# Nanobody Variants Against a MABP Domain-Containing Protein

The target is a MABP domain-containing protein from Polyporales: MPWFSNIEVHYGTEQSQAPPGRLLEIKGGNDDINAGFGGKYVWLVPVKTNVHADALSSLSIAIQSKEDPTKQDLAAGAGGDYRYIVLALRDPAKITALGLLRSSDPREVPEGWNGSTEDINKGRKGDYLYLVWKSE

The starting nanobody is the first "best design so far": EVQLAESGGGLVEPGGSLRLSCAASGRIFGIFIMGWGRQAPGKQRELVATINGRGFALYVDSVKGRFTISRDNAKNTVYLQMNSLKPEDTAVYYCNALETGEGPKGDESWGQGTQVTVSS

The two are predicted to dock like this:
Amino acid sequence: MPWFSNIEVHYGTEQSQAPPGRLLEIKGGNDDINAGFGGKYVWLVPVKTNVHADALSSLSIAIQSKEDPTKQDLAAGAGGDYRYIVLALRDPAKITALGLLRSSDPREVPEGWNGSTEDINKGRKGDYLYLVWKSE
Amino acid sequence: EVQLAESGGGLVEPGGSLRLSCAASGRIFGIFIMGWGRQAPGKQRELVATINGRGFALYVDSVKGRFTISRDNAKNTVYLQMNSLKPEDTAVYYCNALETGEGPKGDESWGQGTQVTVSS
Repeated sequence: MPWFSNIEVHYGTEQSQAPPGRLLEIKGGNDDINAGFGGKYVWLVPVKTNVHADALSSLSIAIQSKEDPTKQDLAAGAGGDYRYIVLALRDPAKITALGLLRSSDPREVPEGWNGSTEDINKGRKGDYLYLVWKSE
Repeated sequence: EVQLAESGGGLVEPGGSLRLSCAASGRIFGIFIMGWGRQAPGKQRELVATINGRGFALYVDSVKGRFTISRDNAKNTVYLQMNSLKPEDTAVYYCNALETGEGPKGDESWGQGTQVTVSS
């Protein structure tokens, strides 16, 4: 199974611009990170790799008031805090599947998914939104 | 700058238990993932357990089921409960933190280490 070396952030002004290969919400829900917040459409596209040393092992979310121009904002055009993915490669267990989890329950982790970020929507209204993964 | 202070190391018999603690201080705002590494004599340091802000933990196979990492976000403290200790667990154990860095990847910080010796 391929691993992932990166997650690209793709923007759009309408749903028809959603890129192929984007992360899907695992229960069939909305895959736009920014849905309901009045900004750009924001989709995530994982970049595959066959090189174990380049493979991501875990993810986190940085939420901050200052813009960081070296990073891509998950909340583009929505106002409020900037939200960034932080990538980690340092663990021997590597991510083999990625998805989005949109939930009204802050503790939801579906069976078979063994990793999750913090809530991408922390500090703004809406469902809890997580990047989730399977790792081996 | 982040400072990481480990405690709880010591000498223990095989099968015994120890609990390590690590408190983070200083510029703690940028810490997103905490963890523990260890370095045995003559070997490279290896990361054995990590935990993110939501409480999801990763372990290397050699410690799964025996070690448990936990985190108290209010105290910026991470713990490693080590059970069923074996002589091969003998190492200096280092606290680890992943901080915000340039670009999408984080920067690592390491503590000074605490010695764990498992011997009869």

Every structure and every outcome here is computed, resting on a model's own judgment of the interface rather than on a laboratory measurement; residues are numbered sequentially along each chain.

1. What happens when p.Asn52Ser is made in CDR2? The variant shows a large predicted loss, and the starting design stays the best so far. Asn52's side chain hydrogen-bonds to the backbone of the target's Ser116. With Ser52 the model settles on no reliable placement, so no new contacts can be read. Serine is also polar but shorter, and may not reach the same partner.

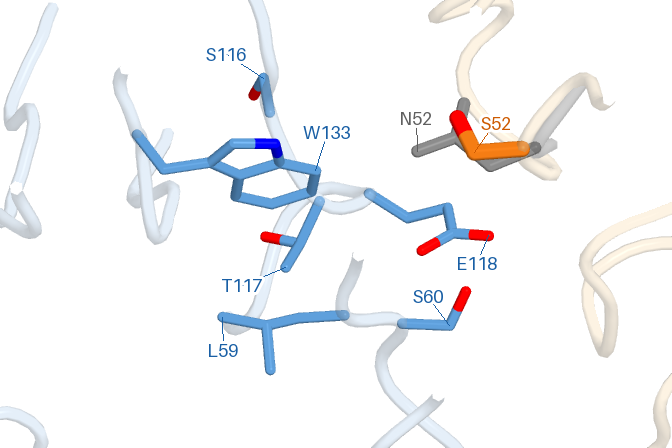
Close-up of p.Asn52Ser laid onto the earlier design's pose, near target residues Ser60, Ser116 and Glu118; the old side chain is gray, the new one orange and the target blue. Each close-up shows one of several predicted models, with close polar atoms joined by dashes; a bond that most other predictions lack is treated as absent in the text.

2. How does the design respond to p.Gly53Thr in CDR2 together with p.Gly103Arg in CDR3? It underperforms by a wide margin in silico, and the best design so far is unchanged. Both glycines work through their backbones, Gly53 hydrogen-bonding to the target's Glu118 and Gly103 to its Thr70 and Lys71. The variant has no dependable modelled pose. Arg103 would bring positive charge towards Lys71, a possible source of repulsion, but the pair doesn't show which mutation matters more.

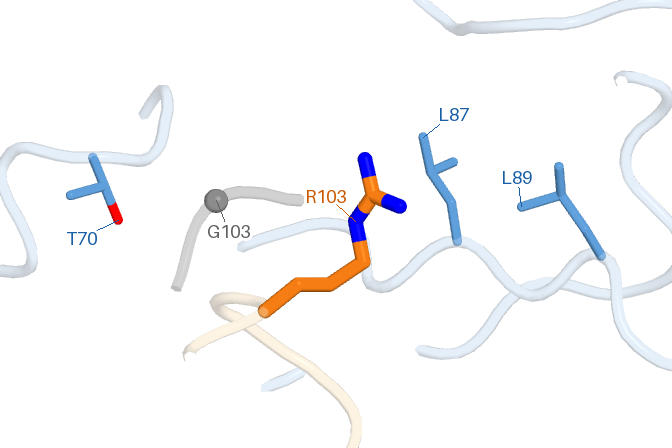
Close-up of p.Gly103Arg laid onto the earlier design's pose, with target residues Thr70, Leu87 and Leu89.

3. What does p.Phe29Asp do in CDR1? It brings a predicted gain and becomes the best design so far. Neither Phe29 nor Asp29 makes a steady contact with the target. The changes appear in CDR3 instead: Leu98 now packs against the target's Ala88, Glu102 against Thr70, and Gly106 forms a backbone-to-backbone hydrogen bond with Leu87. The contacts don't show how position 29 would cause this.

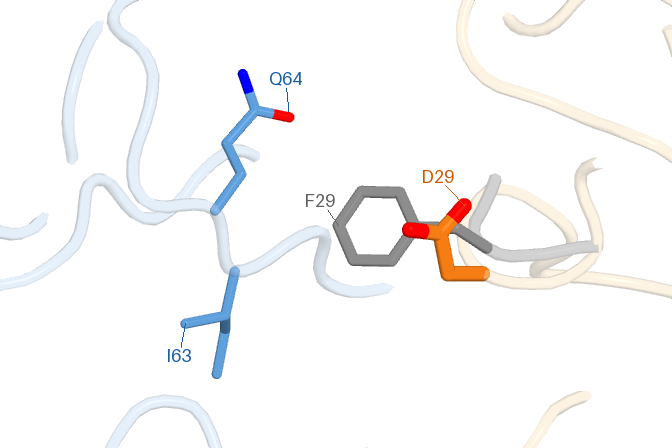
Close-up of p.Phe29Asp, with target residues Ile63 and Gln64.

4. Can an aromatic side chain stand in for a charged one in CDR2, as in p.Arg54Tyr? The model predicts a large loss, so the Asp29 design remains the best so far. Arg54 hydrogen-bonds to the backbones of the target's Pro106 and Glu108 and to Ser116, and also packs against Ser116, Thr117 and Tyr130. No trustworthy pose emerges with Tyr54. Tyrosine is polar only at its tip, so it probably can't replace that whole set of hydrogen bonds.

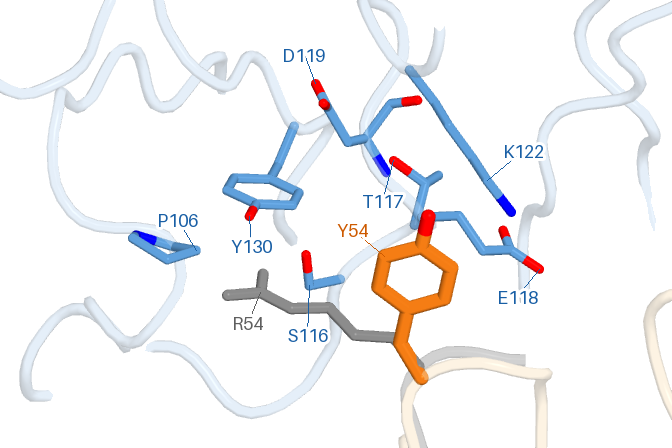
Close-up of p.Arg54Tyr laid onto the earlier design's pose, with target residues Pro106, Ser116, Thr117 and Tyr130.

5. What if a CDR3 glycine gains an acidic side chain through p.Gly101Glu? The variant falls far behind in silico and isn't kept. Gly101 offers a backbone hydrogen bond to the target's Lys71, and the model can't place the Glu101 version with confidence. Opposite charges might have been expected to help near Lys71, so the likelier inference is that the loop needs glycine's small size or flexibility here.

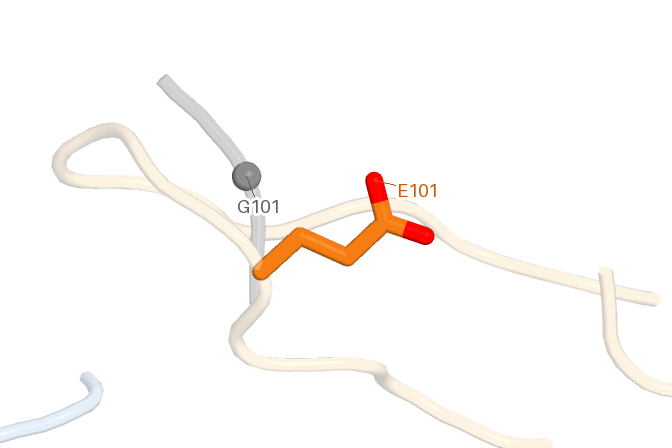
Close-up of p.Gly101Glu laid onto the earlier design's pose, with no target residue close enough to be drawn.

6. What is the effect of p.Tyr59Phe, at the end of CDR2, combined with p.Gly106Arg in CDR3? Again there is a large predicted loss, and the best design so far stands. Tyr59 makes only slight contact with the target's Pro92, whereas Gly106 shares a backbone-to-backbone hydrogen bond with Leu87. The new pose is too uncertain to interpret. A bulky, charged Arg106 may fit poorly beside nonpolar Val86 and Leu87, though the pair leaves this unproven.

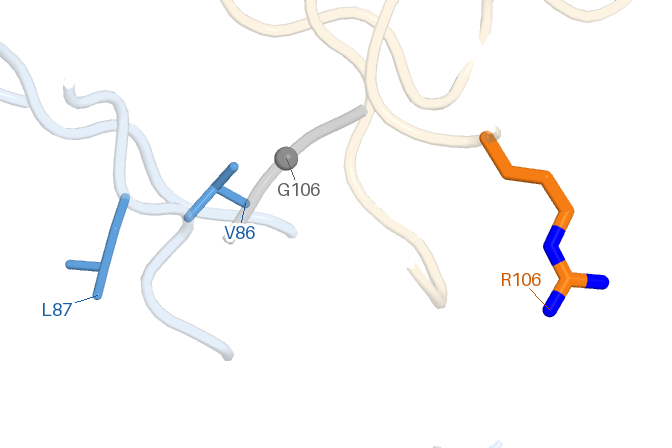
Close-up of p.Gly106Arg laid onto the earlier design's pose, with target residues Val86 and Leu87.

7. How do p.Phe32Tyr in CDR1 and p.Arg54Ile in CDR2 fare together? They underperform heavily in silico, leaving the best design so far in place. Phe32 packs against the target's Ser60, Ile61, Ala62 and Val86, while Arg54 holds the polar contacts already described. No firm pose replaces them. Isoleucine's side chain can't form hydrogen bonds, a plausible reason for the loss, but the contribution of Tyr32 isn't separated.

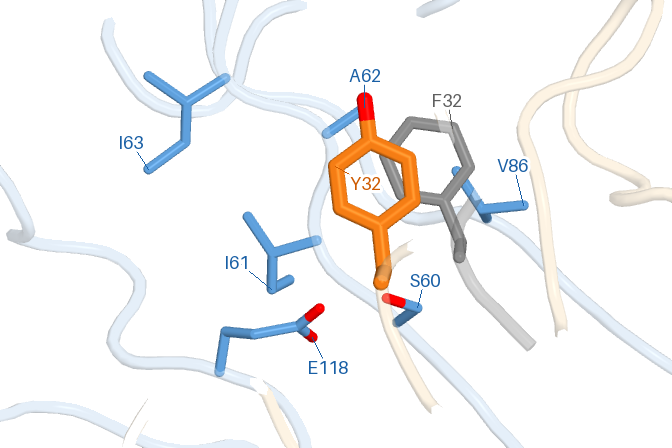
Close-up of p.Phe32Tyr, with target residues Ser60, Ile61, Ala62 and Val86.

8. What follows from p.Ile33Tyr in CDR1 plus p.Gly106Lys in CDR3? The result is another large predicted loss, and neither mutation is carried forward. Ile33 only grazes the target's Ser58, Ser60 and Ala88; Gly106 has its backbone pairing with Leu87. The model gives no confident arrangement for the variant. Tyr33 adds bulk and Lys106 adds both bulk and charge, so either could be disruptive.

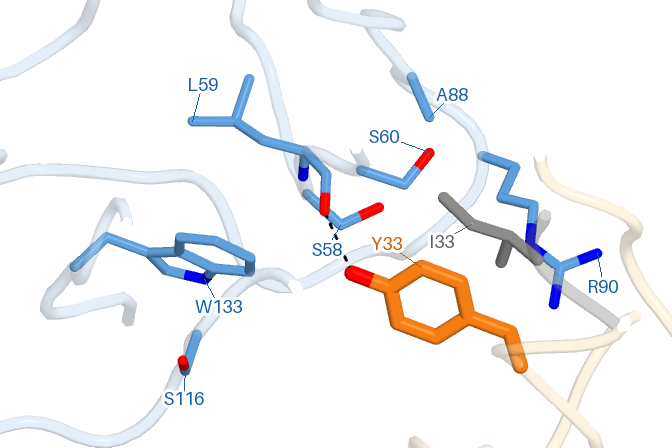
Close-up of p.Ile33Tyr, with target residues Ser58, Ser60, Ala88 and Arg90.

9. What changes with p.Gly53Asn in CDR2 and p.Lys105Tyr in CDR3? This pair outperforms in silico and becomes the best design so far. Gly53's backbone hydrogen bond to the target's Glu118 gives way to a hydrogen bond from Asn53, which also packs against Glu118. Tyr105 keeps Lys105's packing on Leu87 and Leu89. Some CDR3 contacts with Ala88 and Thr70 disappear. Asparagine's polar side chain plausibly suits Glu118, but the gain belongs to the pair.

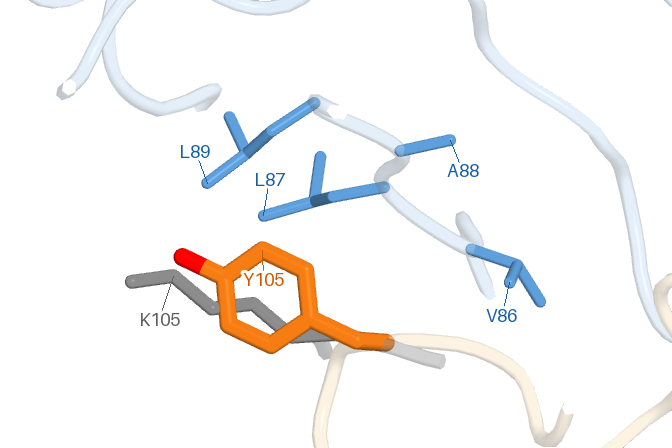
Close-up of p.Lys105Tyr, with target residues Val86, Leu87, Ala88 and Leu89.

10. What do p.Ile33Asn in CDR1 and p.Gly106Ala in CDR3 bring? There is a predicted gain, and both enter the best design so far. Ile33 had grazed the target's Ser58, Ser60 and Arg90; Asn33 hydrogen-bonds to Arg90. Ala106 has a backbone-to-backbone hydrogen bond with Leu87, where Gly106 had only slight contact. Thr50 now packs against Arg90, although Phe32 loses its packing on Ile61 and Ala62. A polar residue at 33 may suit Arg90 better, but the two effects aren't isolated.

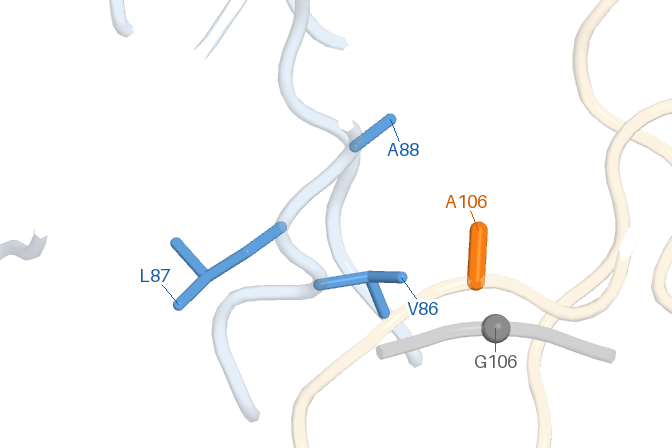
Close-up of p.Gly106Ala, with target residues Val86, Leu87 and Ala88.

11. Can the interface do with less side chain, through p.Arg54Gly in CDR2 and p.Thr100Ala in CDR3? The variant suffers a large predicted loss and is set aside. Arg54's hydrogen bonds and packing vanish, as does Thr100's packing on the target's Ala62 and Val86. The whole pose shifts, and Asn52 and Asn53 lose their contacts too. Tyr105 gains a hydrogen bond to the backbone of Ser5, which evidently doesn't compensate. Losing arginine's charge and reach is a likely factor.

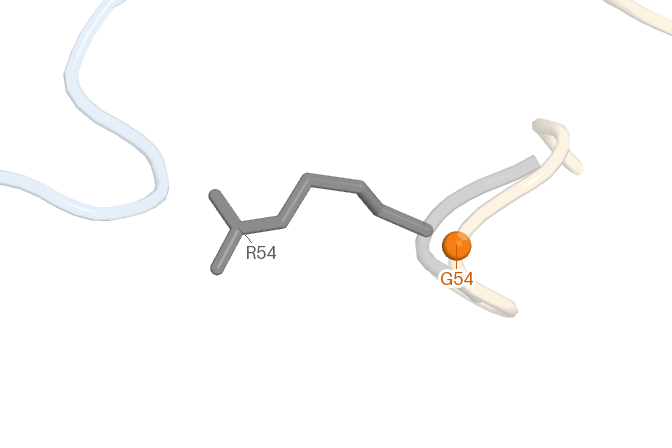
Close-up of p.Arg54Gly, with the old binder laid onto the new pose and no target residue close enough to be drawn.

12. What do p.Asn52Gly in CDR2 and p.Tyr105Ile in CDR3 do as a pair? The prediction is essentially level, so the best design so far is retained. Gly52 loses the hydrogen bond to the backbone of the target's Ser116, while Ile105 keeps the packing on Leu87 and Leu89. Asn53 adds packing on Thr117, but Phe32 loses Val86 and Arg54 its packing on Ser116. Isoleucine is nonpolar, which fits the two leucines; why losing Asn52 costs so little here is unclear.

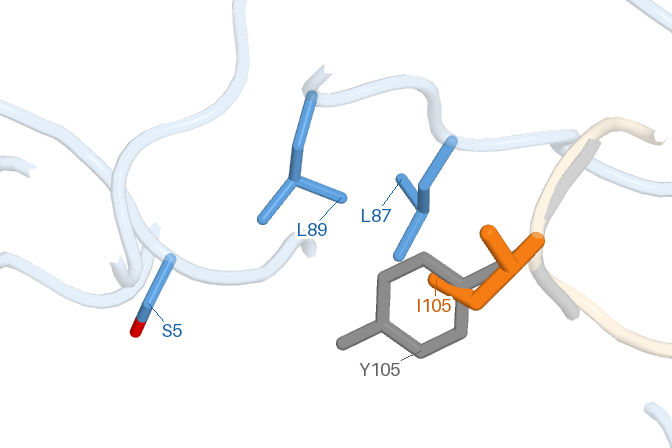
Close-up of p.Tyr105Ile, with target residues Ser5, Leu87 and Leu89.

13. How does the design take p.Leu58Lys in CDR2 and p.Glu99Gln in CDR3? It improves in silico, and this variant becomes the best design so far. Leu58 hardly touched the target's Asp91, Asn114 and Ser135; Lys58 packs against Asn114 and hydrogen-bonds to Ser135. Position 99 has no steady target contact before or after. Lysine's polar end plausibly suits these polar neighbours better than leucine, although a contribution from Gln99 can't be excluded.

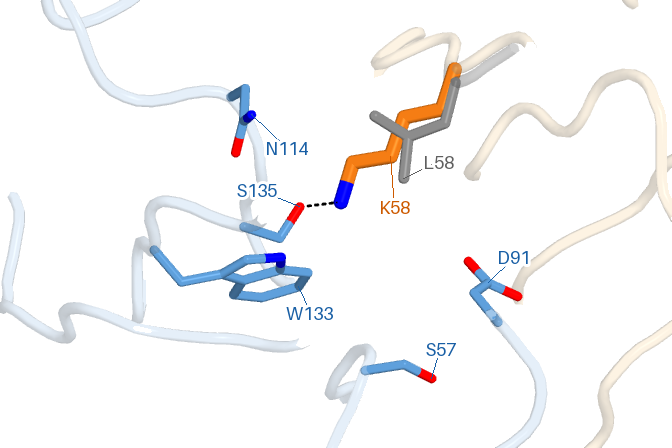
Close-up of p.Leu58Lys, with target residues Asp91, Asn114, Trp133 and Ser135.

14. What results from two CDR3 mutations, p.Thr100Ser and p.Tyr105Lys? The variant ranks about level with the best design so far, which is kept. Ser100 still packs against the target's Val86 but not Ala62; Lys105 still packs against Leu89 but not Leu87. Gly101 gains a backbone hydrogen bond to Lys71. The replacements keep part of the original packing, which may be why little changes overall.

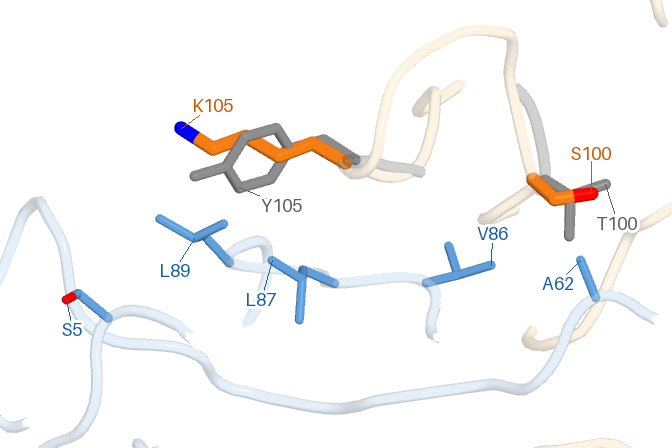
Close-up of p.Thr100Ser and p.Tyr105Lys, with target residues Ala62, Val86, Leu87 and Leu89.

15. What if CDR3 takes p.Thr100Arg and p.Ala106Pro? The pair gives a plain predicted loss and isn't adopted. Arg100 actually gains contacts: hydrogen bonds to the target's Ser60 and the backbone of Ile61, more packing, and a salt bridge with Glu118. Pro106 packs against Val86 and Ala88 but loses the backbone pairing with Leu87, and Asn53 no longer packs on Glu118. Proline's restricted backbone may contribute, but the contacts don't settle the cause.

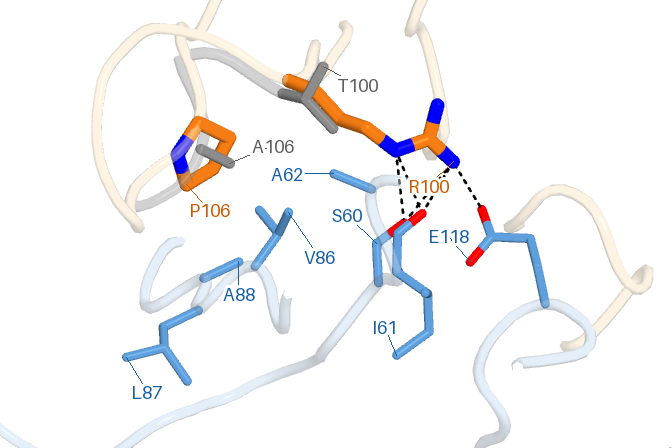
Close-up of p.Thr100Arg and p.Ala106Pro, with target residues Ser60, Ala62, Leu87 and Glu118.

16. How do p.Tyr105Asp and p.Ala106Gly behave together in CDR3? They produce a large predicted loss, and the best design so far stays put. Tyr105 packs against the target's Leu87 and Leu89, and Ala106 pairs with Leu87 through its backbone. The variant yields no reliable pose. Asp105 would set a negative charge beside nonpolar leucines, a likely problem, though Gly106 may also contribute.

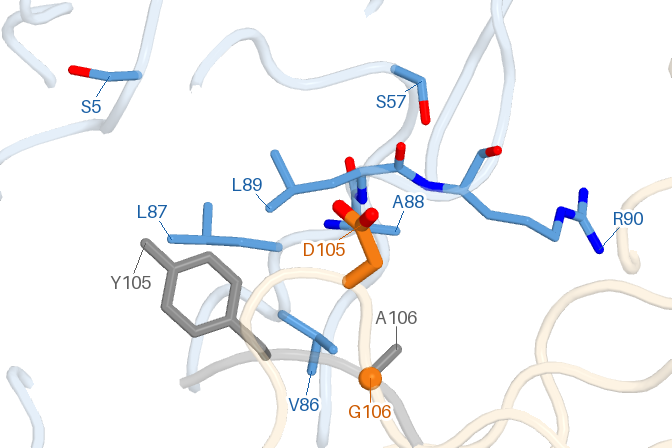
Close-up of p.Tyr105Asp and p.Ala106Gly laid onto the earlier design's pose, with target residues Val86, Leu87, Leu89 and Arg90.

The overall best is the variant from paragraph 13, with a large predicted gain over the start. It carries p.Phe29Asp, p.Ile33Asn, p.Gly53Asn, p.Leu58Lys, p.Glu99Gln, p.Lys105Tyr and p.Gly106Ala: EVQLAESGGGLVEPGGSLRLSCAASGRIDGIFNMGWGRQAPGKQRELVATINNRGFAKYVDSVKGRFTISRDNAKNTVYLQMNSLKPEDTAVYYCNALQTGEGPYADESWGQGTQVTVSS

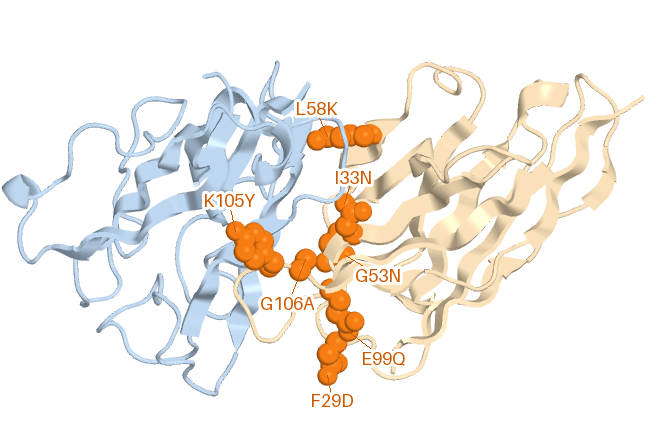
The whole final complex, with the target pale blue, the binder pale orange and the side chains that differ from the start shown as orange spheres.

## What this target wants from a binder

The predictions favor a polar CDR2. Arg54 is its clearest anchor, reaching Pro106, Glu108, Ser116 and Tyr130 on the target: tyrosine alone brings a large predicted loss, and isoleucine and glycine fail in pairs. Asn53 beside Glu118 and Lys58 beside Asn114 and Ser135 both arrive in improving pairs. Asn52 is less settled, since serine alone fares badly while glycine, paired with Ile105, changes little.

In CDR1, Phe32 supplies nonpolar packing on Ser60 and Val86, and Asn33 offers a polar partner for Arg90. Tyrosine at either position appears only in losing pairs.

CDR3 needs a close fit. Position 105 accepts tyrosine, isoleucine or lysine against the leucines, but aspartate looks unwise. Position 106 seems to want a small residue that keeps the backbone pairing with Leu87; alanine serves well, while arginine, lysine and proline all sit in losing pairs. Thr100 can apparently become serine, but alanine and arginine come with losses. Gly101 is best left alone, and Gly103 probably is too. Arg100 also carries a wider caution: extra modelled contacts don't guarantee a better prediction.